Stepwise substitutions in an antibody Fv against a cupin domain

The target was a cupin type-2 domain-containing protein from Pseudomonadota.

Target sequence: MKEGKRELRLEGIQSETVMDGADMRARVYTLAAGQRIPWHYHSKIADAFFCLDGPMVVETRAPGAKHLLHAGDRCTVPPMTAHCVYGANDGSCKYLILQGVGEYDNHAVGG

Starting Fv, numbered sequentially along each chain: VH: EVQLVESGGGLVQPGGSLRLSCAASGFTLSDYLMHWVRQAPGKGLEWVASIFASRSYTSYADSVKGRFTISADTSKNTAYLQMNSLRAEDTAVYYCARELFKGDFGIVGGGMAYWGQGTLVTVSS VL: DIQMTQSPSSLSASVGDRVTITCRASQSNRDGTLAWYQQKPGKAPKLLIYSDDYLLSGVPSRFSGSRSGTDFTLTISSLQPEDFATYYCQQDNLGESYTFGQGTKVELK

The predicted pose of the binder on its target:
Amino acid sequence: MKEGKRELRLEGIQSETVMDGADMRARVYTLAAGQRIPWHYHSKIADAFFCLDGPMVVETRAPGAKHLLHAGDRCTVPPMTAHCVYGANDGSCKYLILQGVGEYDNHAVGG
Amino acid sequence: EVQLVESGGGLVQPGGSLRLSCAASGFTLSDYLMHWVRQAPGKGLEWVASIFASRSYTSYADSVKGRFTISADTSKNTAYLQMNSLRAEDTAVYYCARELFKGDFGIVGGGMAYWGQGTLVTVSS
Amino acid sequence: DIQMTQSPSSLSASVGDRVTITCRASQSNRDGTLAWYQQKPGKAPKLLIYSDDYLLSGVPSRFSGSRSGTDFTLTISSLQPEDFATYYCQQDNLGESYTFGQGTKVELK
Repeated sequence: MKEGKRELRLEGIQSETVMDGADMRARVYTLAAGQRIPWHYHSKIADAFFCLDGPMVVETRAPGAKHLLHAGDRCTVPPMTAHCVYGANDGSCKYLILQGVGEYDNHAVGG
Repeated sequence: EVQLVESGGGLVQPGGSLRLSCAASGFTLSDYLMHWVRQAPGKGLEWVASIFASRSYTSYADSVKGRFTISADTSKNTAYLQMNSLRAEDTAVYYCARELFKGDFGIVGGGMAYWGQGTLVTVSS
Repeated sequence: DIQMTQSPSSLSASVGDRVTITCRASQSNRDGTLAWYQQKPGKAPKLLIYSDDYLLSGVPSRFSGSRSGTDFTLTISSLQPEDFATYYCQQDNLGESYTFGQGTKVELK
């Protein structure tokens, strides 16, 4: 693993640390209208998304899928799966994300 | 092997009712967004209704709201379309279709990957 | 409500021709998906392309999908006799509605 161990560093995206452990972490993200988490993947960990205020979309590649989540819905993105997160129809959203189990990294990809 | 088998079509007078069934096998019906899509003779495809039984989610085309009801019996792995107040323009082959991706705890779109062979509904005097 | 305008409504082509069919969404469906279907007379539709441009497993590689803004394109790179059919696009507005284009009949000349 060479260059993929960077933290997500998007200006203006609200995040709140809920818990940090040795090999996983929990965060709450708030995306304003039009904001999105850009395309990326993790090499070792999964992302478990729990929608708190939706609707929101978790979009993946390989397979190409769009997961629509309302409040109370969830989905999990496995390691090595590129994904992008945004509020549905360019709206706002809020979600809890559990990231683990393992060392966090972030590999930005195009798109 | 994923299979969808529609039944319940037939000839009915205007104002009548029919109940269509879509028996699913090879997968758990409540894990997927399920659709009814119809095709009038010589015409294109028209979406009718959808159900995601795990979340009690339903949606309907404007042309059928208030007249048609989509439902599911998960113990029988079967979806239903109750059609009331039938009109001549409801004459069509009715297909049952399943989305490609499992929608475990949220709705997943992408495309209607599995289709039944359809059941004909004819509404005429 | 997103309208799908499909063009052309019909075309005639020879075996080996490149065929292009276009669907236009009335507004951006960035958050929705678009699928392409093939239908032969007397048969149920068959999914070809899902999620805009992903080829469903088992569909010949001569089929491809693409997106440019609100325009979506199905291309058959070298038409085969078995490709004589009607083609439909279909948008998914994140589970709210599922609008089909009116179809394109491809006739083998």

No binding was measured; all structures and outcomes here were computed predictions.

Step 1 changed VH Phe101 to Asn, VH Phe105 to Val and VL Thr33 to Ser. Phe101 had rested on target Pro63, Gly64 and Ala65, Phe105 had packed against target Arg74 and hydrogen-bonded to it backbone to backbone, and Thr33 had touched target Lys66. The trio was a large predicted loss for binding, so the starting design remained the reference. The variant could not be placed reliably. Removing two aromatic rings probably cost too much packing.

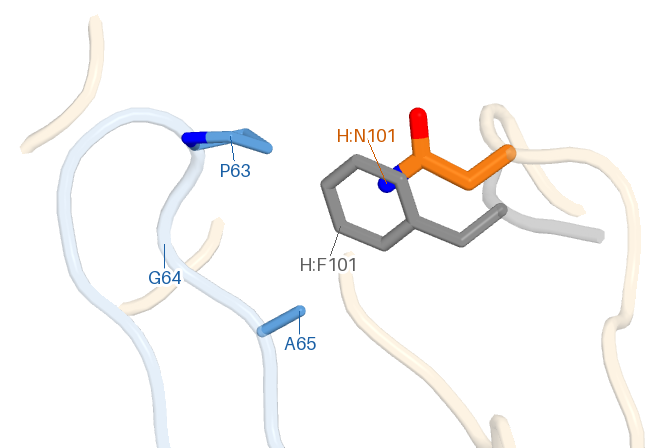
VH Phe101 to Asn near target Pro63, Gly64 and Ala65, with the old side chain gray, the new one orange and target residues blue. In every panel, a dashed line is a polar contact in that particular model; a bond that most other predictions lack is treated as absent in the text.

Step 2 changed VH Phe52 to Tyr, VH Phe105 to Tyr and VL Leu94 to Gly. Phe52 had no consistent target contact, Phe105 lay against target Arg74, and Leu94 against target Leu68. Judged against the reference, the variant's predicted hold was looser. Its position was uncertain, leaving no contacts to explain the result, though glycine cannot supply leucine's hydrophobic surface.

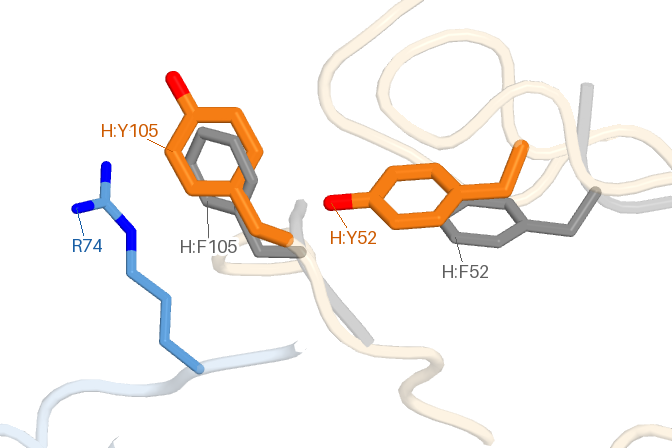
VH Phe105 to Tyr and VH Phe52 to Tyr, with target Arg74.

Step 3 changed VH Arg55 to His, VH Phe101 to His and VH Val108 to Thr. Arg55 had formed a salt bridge with target Asp73, Phe101 had covered target Pro63 to Ala65, and Val108 had leaned on target His67. The model expected binding to fall sharply. No dependable binding arrangement emerged. Histidine is shorter than arginine and mostly neutral, and the other substitutions made packing residues more polar, so any could have contributed.

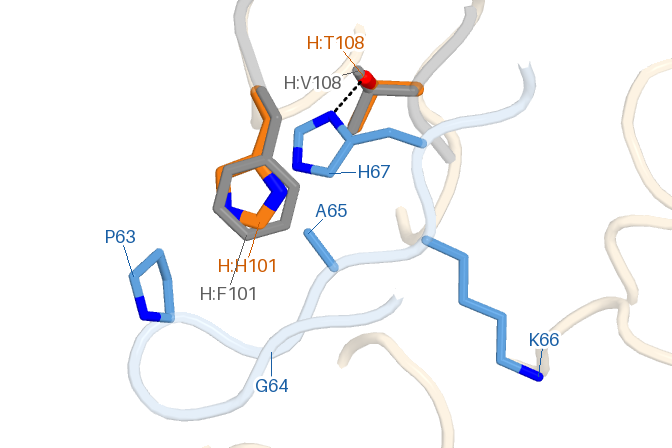
VH Phe101 to His and VH Val108 to Thr beside target Pro63 through His67.

Step 4 changed VH Arg55 to Gly, VL Asn93 to Asp and VL Tyr98 to Trp. Only Arg55 had a steady partner, target Asp73. With these substitutions, predicted affinity fell. The placement was again doubtful, but glycine cannot form a salt bridge, which offered one plausible cause.

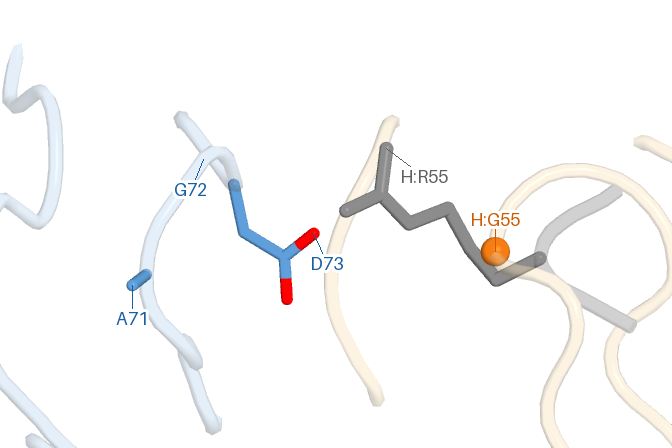
VH Arg55 to Gly near target Ala71, Gly72 and Asp73.

Step 5 changed VL Asp31 to Gly and VL Thr33 to Ser, both in CDR-L1. Asp31 had packed against target Tyr86 and Ala88 and hydrogen-bonded to the target Asn89 backbone, while Thr33 touched target Lys66. The modelled interaction was strengthened, and this variant became the reference. Both new residues only grazed the target, and VL Leu94 lost its packing with target Leu68. However, VL Arg30 gained hydrogen bonds to target Asn89 and packing against target Asp90. The smaller residues may have let the loop settle differently.

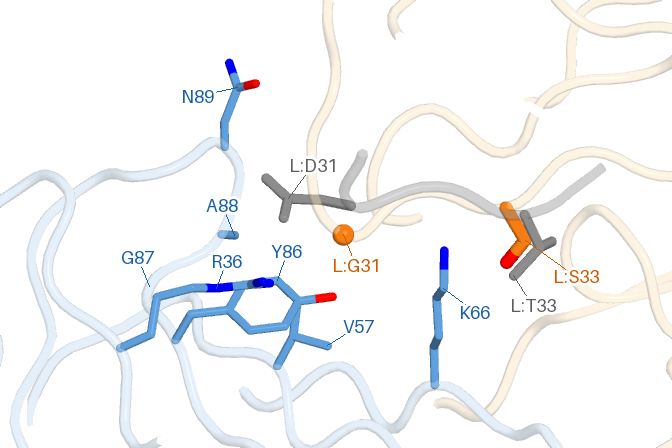
VL Asp31 to Gly and VL Thr33 to Ser, with target residues including Lys66, Tyr86 and Asn89.

Step 6 changed VH Phe105 to Tyr, VH Ile107 to Pro and VL Ser33 back to Thr. Phe105 and Ile107 had paired their backbones with target Arg74 and Leu68, respectively, and Ser33 had brushed target Lys66. Predicted affinity dropped steeply, and no trustworthy complex resulted. Proline lacks an amide hydrogen and restricts the backbone, so it may have disrupted the pairing of CDR-H3 with the target strand.

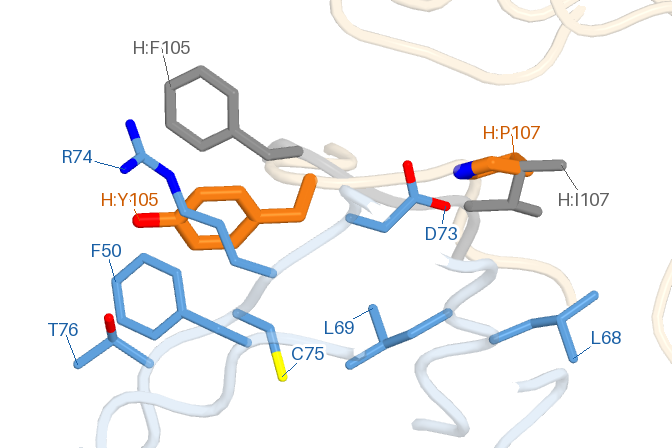
VH Phe105 to Tyr and VH Ile107 to Pro, overlaid on the earlier pose, near target Leu68 and Arg74.

Step 7 changed VH Ile107 to Val and VL Gly32 to Asn. Ile107 had hydrogen-bonded through its backbone to target Leu68, and Gly32 likewise to target Lys66. The pair was a major predicted loss for binding. The model could not position the variant with confidence, and the earlier contacts did not explain why such modest changes cost so much.

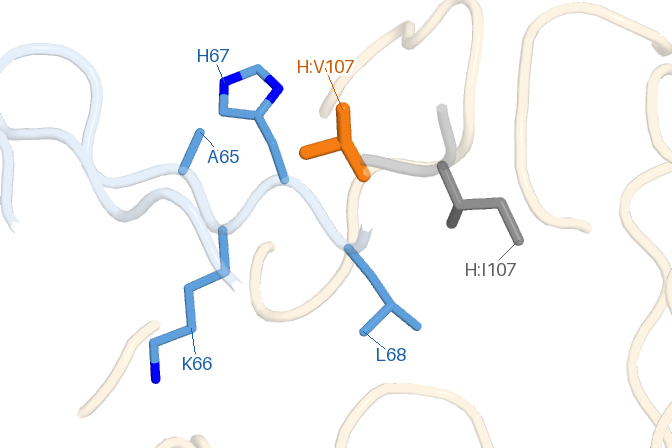
VH Ile107 to Val alongside target Ala65 through Leu68.

Step 8 changed VL Ser28 to Arg, VL Asp52 to Glu and VL Tyr54 to Ala. Ser28 had skimmed target Asn89, Asp52 had a salt bridge with target Lys66, and Tyr54 lay over target Gly64. The predicted hold was neither firmer nor looser, so the reference was kept. Arg28 formed a salt bridge with target Asp90, Glu52 retained the one with Lys66, and VL Leu94 regained target Leu68. Ala54 lost contact, so gains and losses may have cancelled.

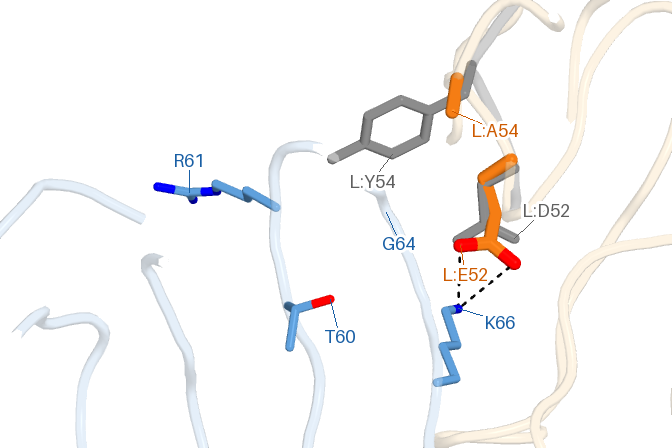
VL Tyr54 to Ala and VL Asp52 to Glu, with target Thr60, Arg61, Gly64 and Lys66.

Step 9 changed VH Ile107 to Tyr, VL Gly32 to Asp and VL Gly95 to Phe. The first two had backbone hydrogen bonds to target Leu68 and Lys66, respectively, and Gly95 had just reached Leu68. The model expected binding to fall. Both bonds survived, and Tyr107 and Phe95 added packing against target His70 and Leu68. Elsewhere, hydrogen bonds were lost between VH Gly109 and target Lys66, VH Arg55 and target Gly72, and VL Arg30 and target Asn89. The added bulk may have disturbed the fit.

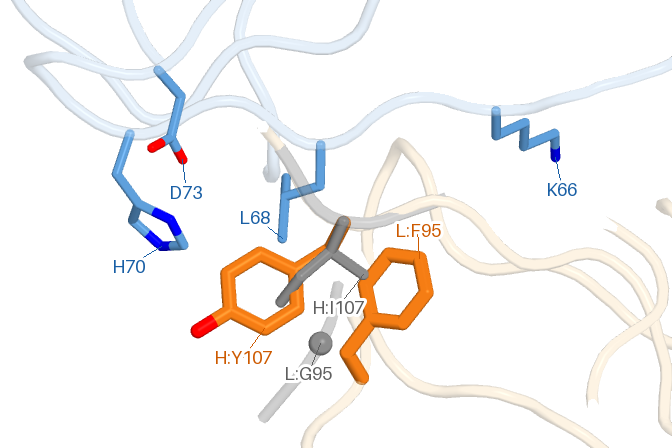
VH Ile107 to Tyr and VL Gly95 to Phe, with target Lys66, Leu68, His70 and Asp73.

Step 10 changed VH Gly109 to Ile, VL Gly31 to Glu and VL Gly32 to Leu. Gly109 and Gly32 had backbone hydrogen bonds to target Lys66, while Gly31 lightly touched target Val57, Lys66 and Tyr86. Predicted affinity rose, and the variant became the reference. Ile109 kept its bond, whereas Leu32 only grazed Lys66. Glu31 formed a salt bridge with target Arg36, packed against target Tyr86 and Asn89, and hydrogen-bonded to target Lys66, Asn89 and Asp90, despite sharing Asp90's charge. VL Ser33 also bonded to Lys66, though VL Arg30 lost its bonds to Asn89. The new polar contacts may have helped, as might the stiffening from replacing three glycines.

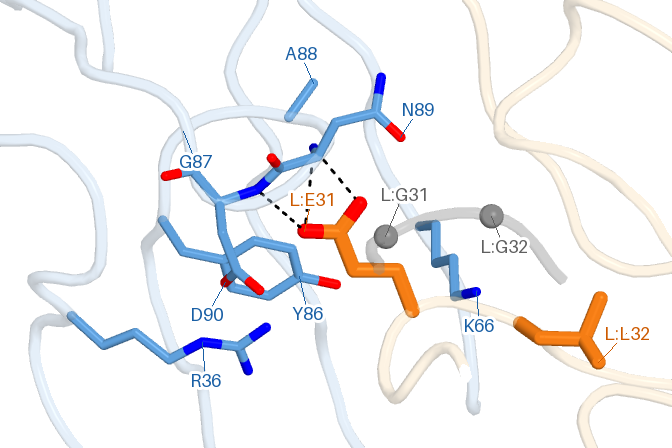
VL Gly31 to Glu and VL Gly32 to Leu, with target Arg36, Lys66 and Tyr86 through Asp90.

Step 11 changed VL Arg30 to Gln, VL Glu31 back to Gly and VL Leu94 to Val. Arg30 had a salt bridge with target Asp90 but pressed against the similarly charged target Arg36. Glu31 had paired with Arg36 and reached target Lys66, Tyr86, Asn89 and Asp90, and Leu94 had touched target Val57 and Ala88. The modelled interaction was strengthened, making this the reference. Gln30 packed against Arg36 and Tyr86 and hydrogen-bonded to Asp90 and the target Gln35 backbone. Gly31 kept only the backbone bond to Lys66, and Val94 nestled against target Val57, Lys66 and Leu68. Two salt bridges disappeared, but so did two like-charge encounters, suggesting that neutral residues suited this patch of mixed charge.

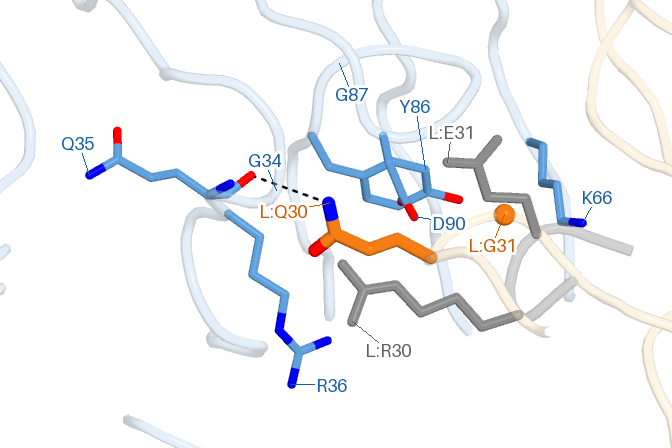
VL Glu31 to Gly and VL Arg30 to Gln, with target residues including Gln35, Arg36, Tyr86 and Asp90.

Step 12 changed VH Tyr57 to Arg and VL Ser51 to Ile. Tyr57 had packed against target His70 and Asp73 and hydrogen-bonded to the latter; Ser51 had touched target Gly64 and bonded to its backbone. Predicted affinity was preserved, and the reference stayed. Arg57 kept the His70 contact and formed a salt bridge with Asp73, while Ile51 gave up the hydrogen bond and packed against target Gly64 and Ala65. These looked like roughly even exchanges.

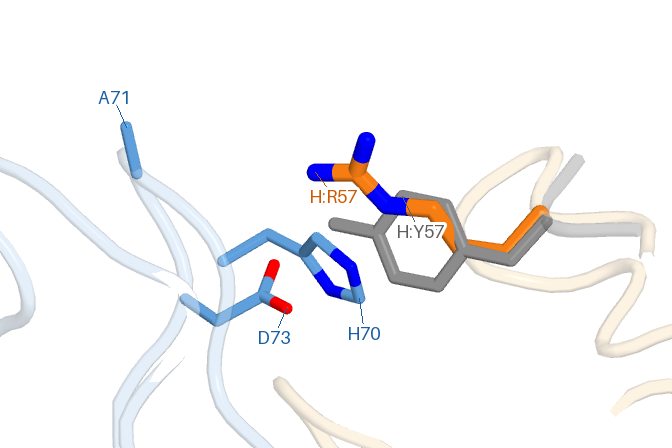
VH Tyr57 to Arg near target His70, Ala71 and Asp73.

Step 13 changed VH Asp104 to Gly, VH Ile109 to Pro and VL Glu96 to Ala. Asp104 had no lasting target contact, Ile109 had paired backbones with target Lys66, and Glu96 had touched target Asn89. Together they were a large predicted loss for binding. Pro109 packed against target Leu68 but lost the backbone bond, and neither Gly104 nor Ala96 held a contact. VL Gln30 also lost its packing with target Arg36 and Tyr86. Broken strand pairing was a likely contributor.

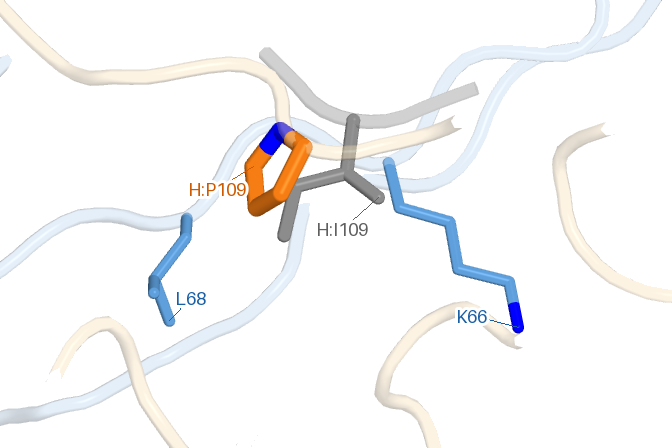
VH Ile109 to Pro beside target Lys66 and Leu68.

Step 14 changed VH Arg55 to Gly and VL Gln30 to Arg. Arg55 had been paired with target Asp73, and Gln30 had engaged target Gln35, Arg36, Tyr86 and Asp90. Against the reference, the predicted hold was looser. Gly55 made no steady contact. Arg30 regained the Asp90 salt bridge and bonded to the target Gly34 backbone, but again sat close to Arg36. That repulsion, the missing Asp73 bridge, or both could have been responsible.

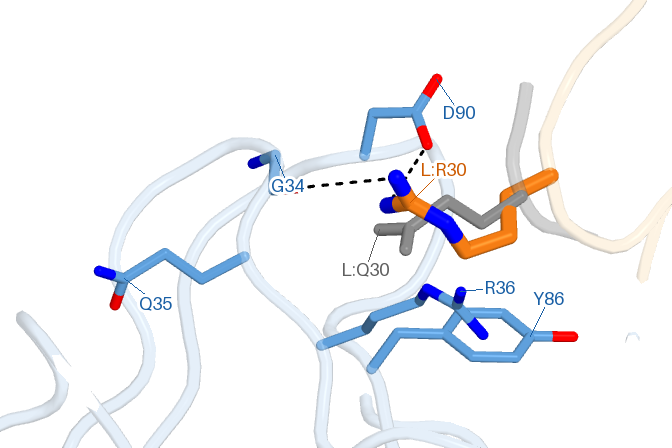
VL Gln30 to Arg, with target Gly34, Gln35, Arg36, Tyr86 and Asp90.

Step 15 changed VH Leu33 to Ile and VL Gln30 to Arg. Leu33 had no regular target contact, while Gln30 lay against target Arg36 and Tyr86, bonded to target Gln35 and Asp90. The model expected binding to fall sharply. The Fv shifted, leaving Arg30 just brushing target Asn89. VH Tyr57 lost target His70 and Asp73, and VL Arg67 approached the similarly charged target Lys66. Since Arg30 had stayed in its patch in step 14, Ile33 may have contributed indirectly, although it still made no steady contact.

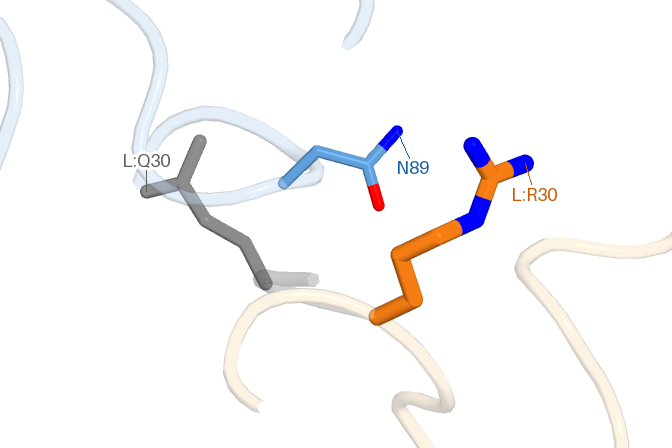
VL Gln30 to Arg near target Asn89, with the old binder overlaid on the new pose.

Step 16 changed VH Phe105 to Ser, VL Gln30 to Ile and VL Asn93 to Asp. Phe105 had lain against target Arg74, Gln30 had spanned target Gln35, Arg36, Tyr86 and Asp90, and Asn93 had hydrogen-bonded to target Asn89. Predicted affinity fell heavily. Ser105 touched and hydrogen-bonded to target Asp73 and Arg74, but the backbone-to-backbone bond was gone. Ile30 kept its packing and the Asp90 bond without the Gln35 bond, and Asp93 only skimmed Asn89. Serine's polar contacts probably could not make up for these losses.

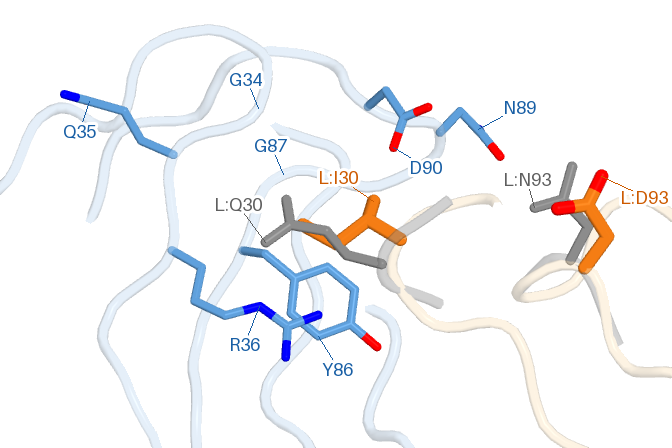
VL Gln30 to Ile and VL Asn93 to Asp, with target residues including Gln35, Arg36, Asn89 and Asp90.

The best design was the step 11 variant, which had a confidently modelled interface and was predicted to bind far better than the start. It carried VH Gly109 to Ile and, in VL, Arg30 to Gln, Asp31 to Gly, Gly32 to Leu, Thr33 to Ser and Leu94 to Val.

Final sequence: VH: EVQLVESGGGLVQPGGSLRLSCAASGFTLSDYLMHWVRQAPGKGLEWVASIFASRSYTSYADSVKGRFTISADTSKNTAYLQMNSLRAEDTAVYYCARELFKGDFGIVIGGMAYWGQGTLVTVSS VL: DIQMTQSPSSLSASVGDRVTITCRASQSNQGLSLAWYQQKPGKAPKLLIYSDDYLLSGVPSRFSGSRSGTDFTLTISSLQPEDFATYYCQQDNVGESYTFGQGTKVELK

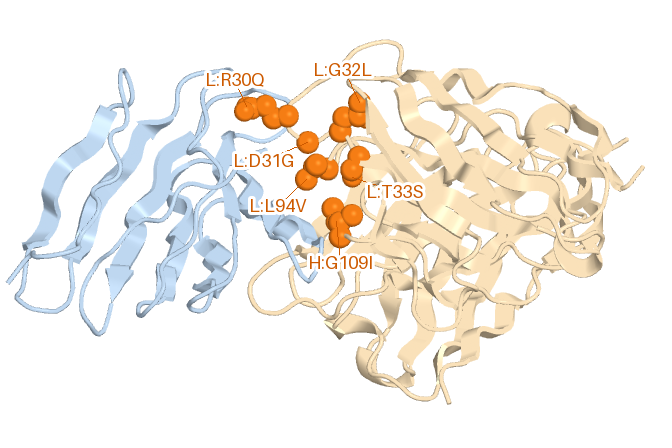
The final complex, with the target pale blue, the binder pale orange and side chains that differ from the start as orange spheres.

Substitutions always came in groups, so individual preferences remained inferences. The predictions favored a CDR-H3 whose backbone paired with the target strands, through VH Phe105, Ile107 and Ile109 to target Arg74, Leu68 and Lys66. They favored nonpolar packing from VH Phe101 on target Pro63 and Ala65, VH Phe105 on target Arg74, and VH Val108 on target His67. Target Asp73 was well served by the positive VH Arg55, with either Tyr or Arg at VH 57.

In VL, the predictions favored a neutral, polar Gln30 between target Arg36 and Asp90, a small residue at 31, and a compact hydrophobic Val94 against target Val57 and Leu68. Target Lys66 took a hydrogen bond from VL Ser33 and a salt bridge from VL Asp92, and target Asn89 a hydrogen bond from VL Asn93. The choices to avoid, all found in variants with weaker predicted binding, were proline at VH 107 or 109, replacement of VH Arg55, Phe101 or Phe105, and a return to arginine at VL 30.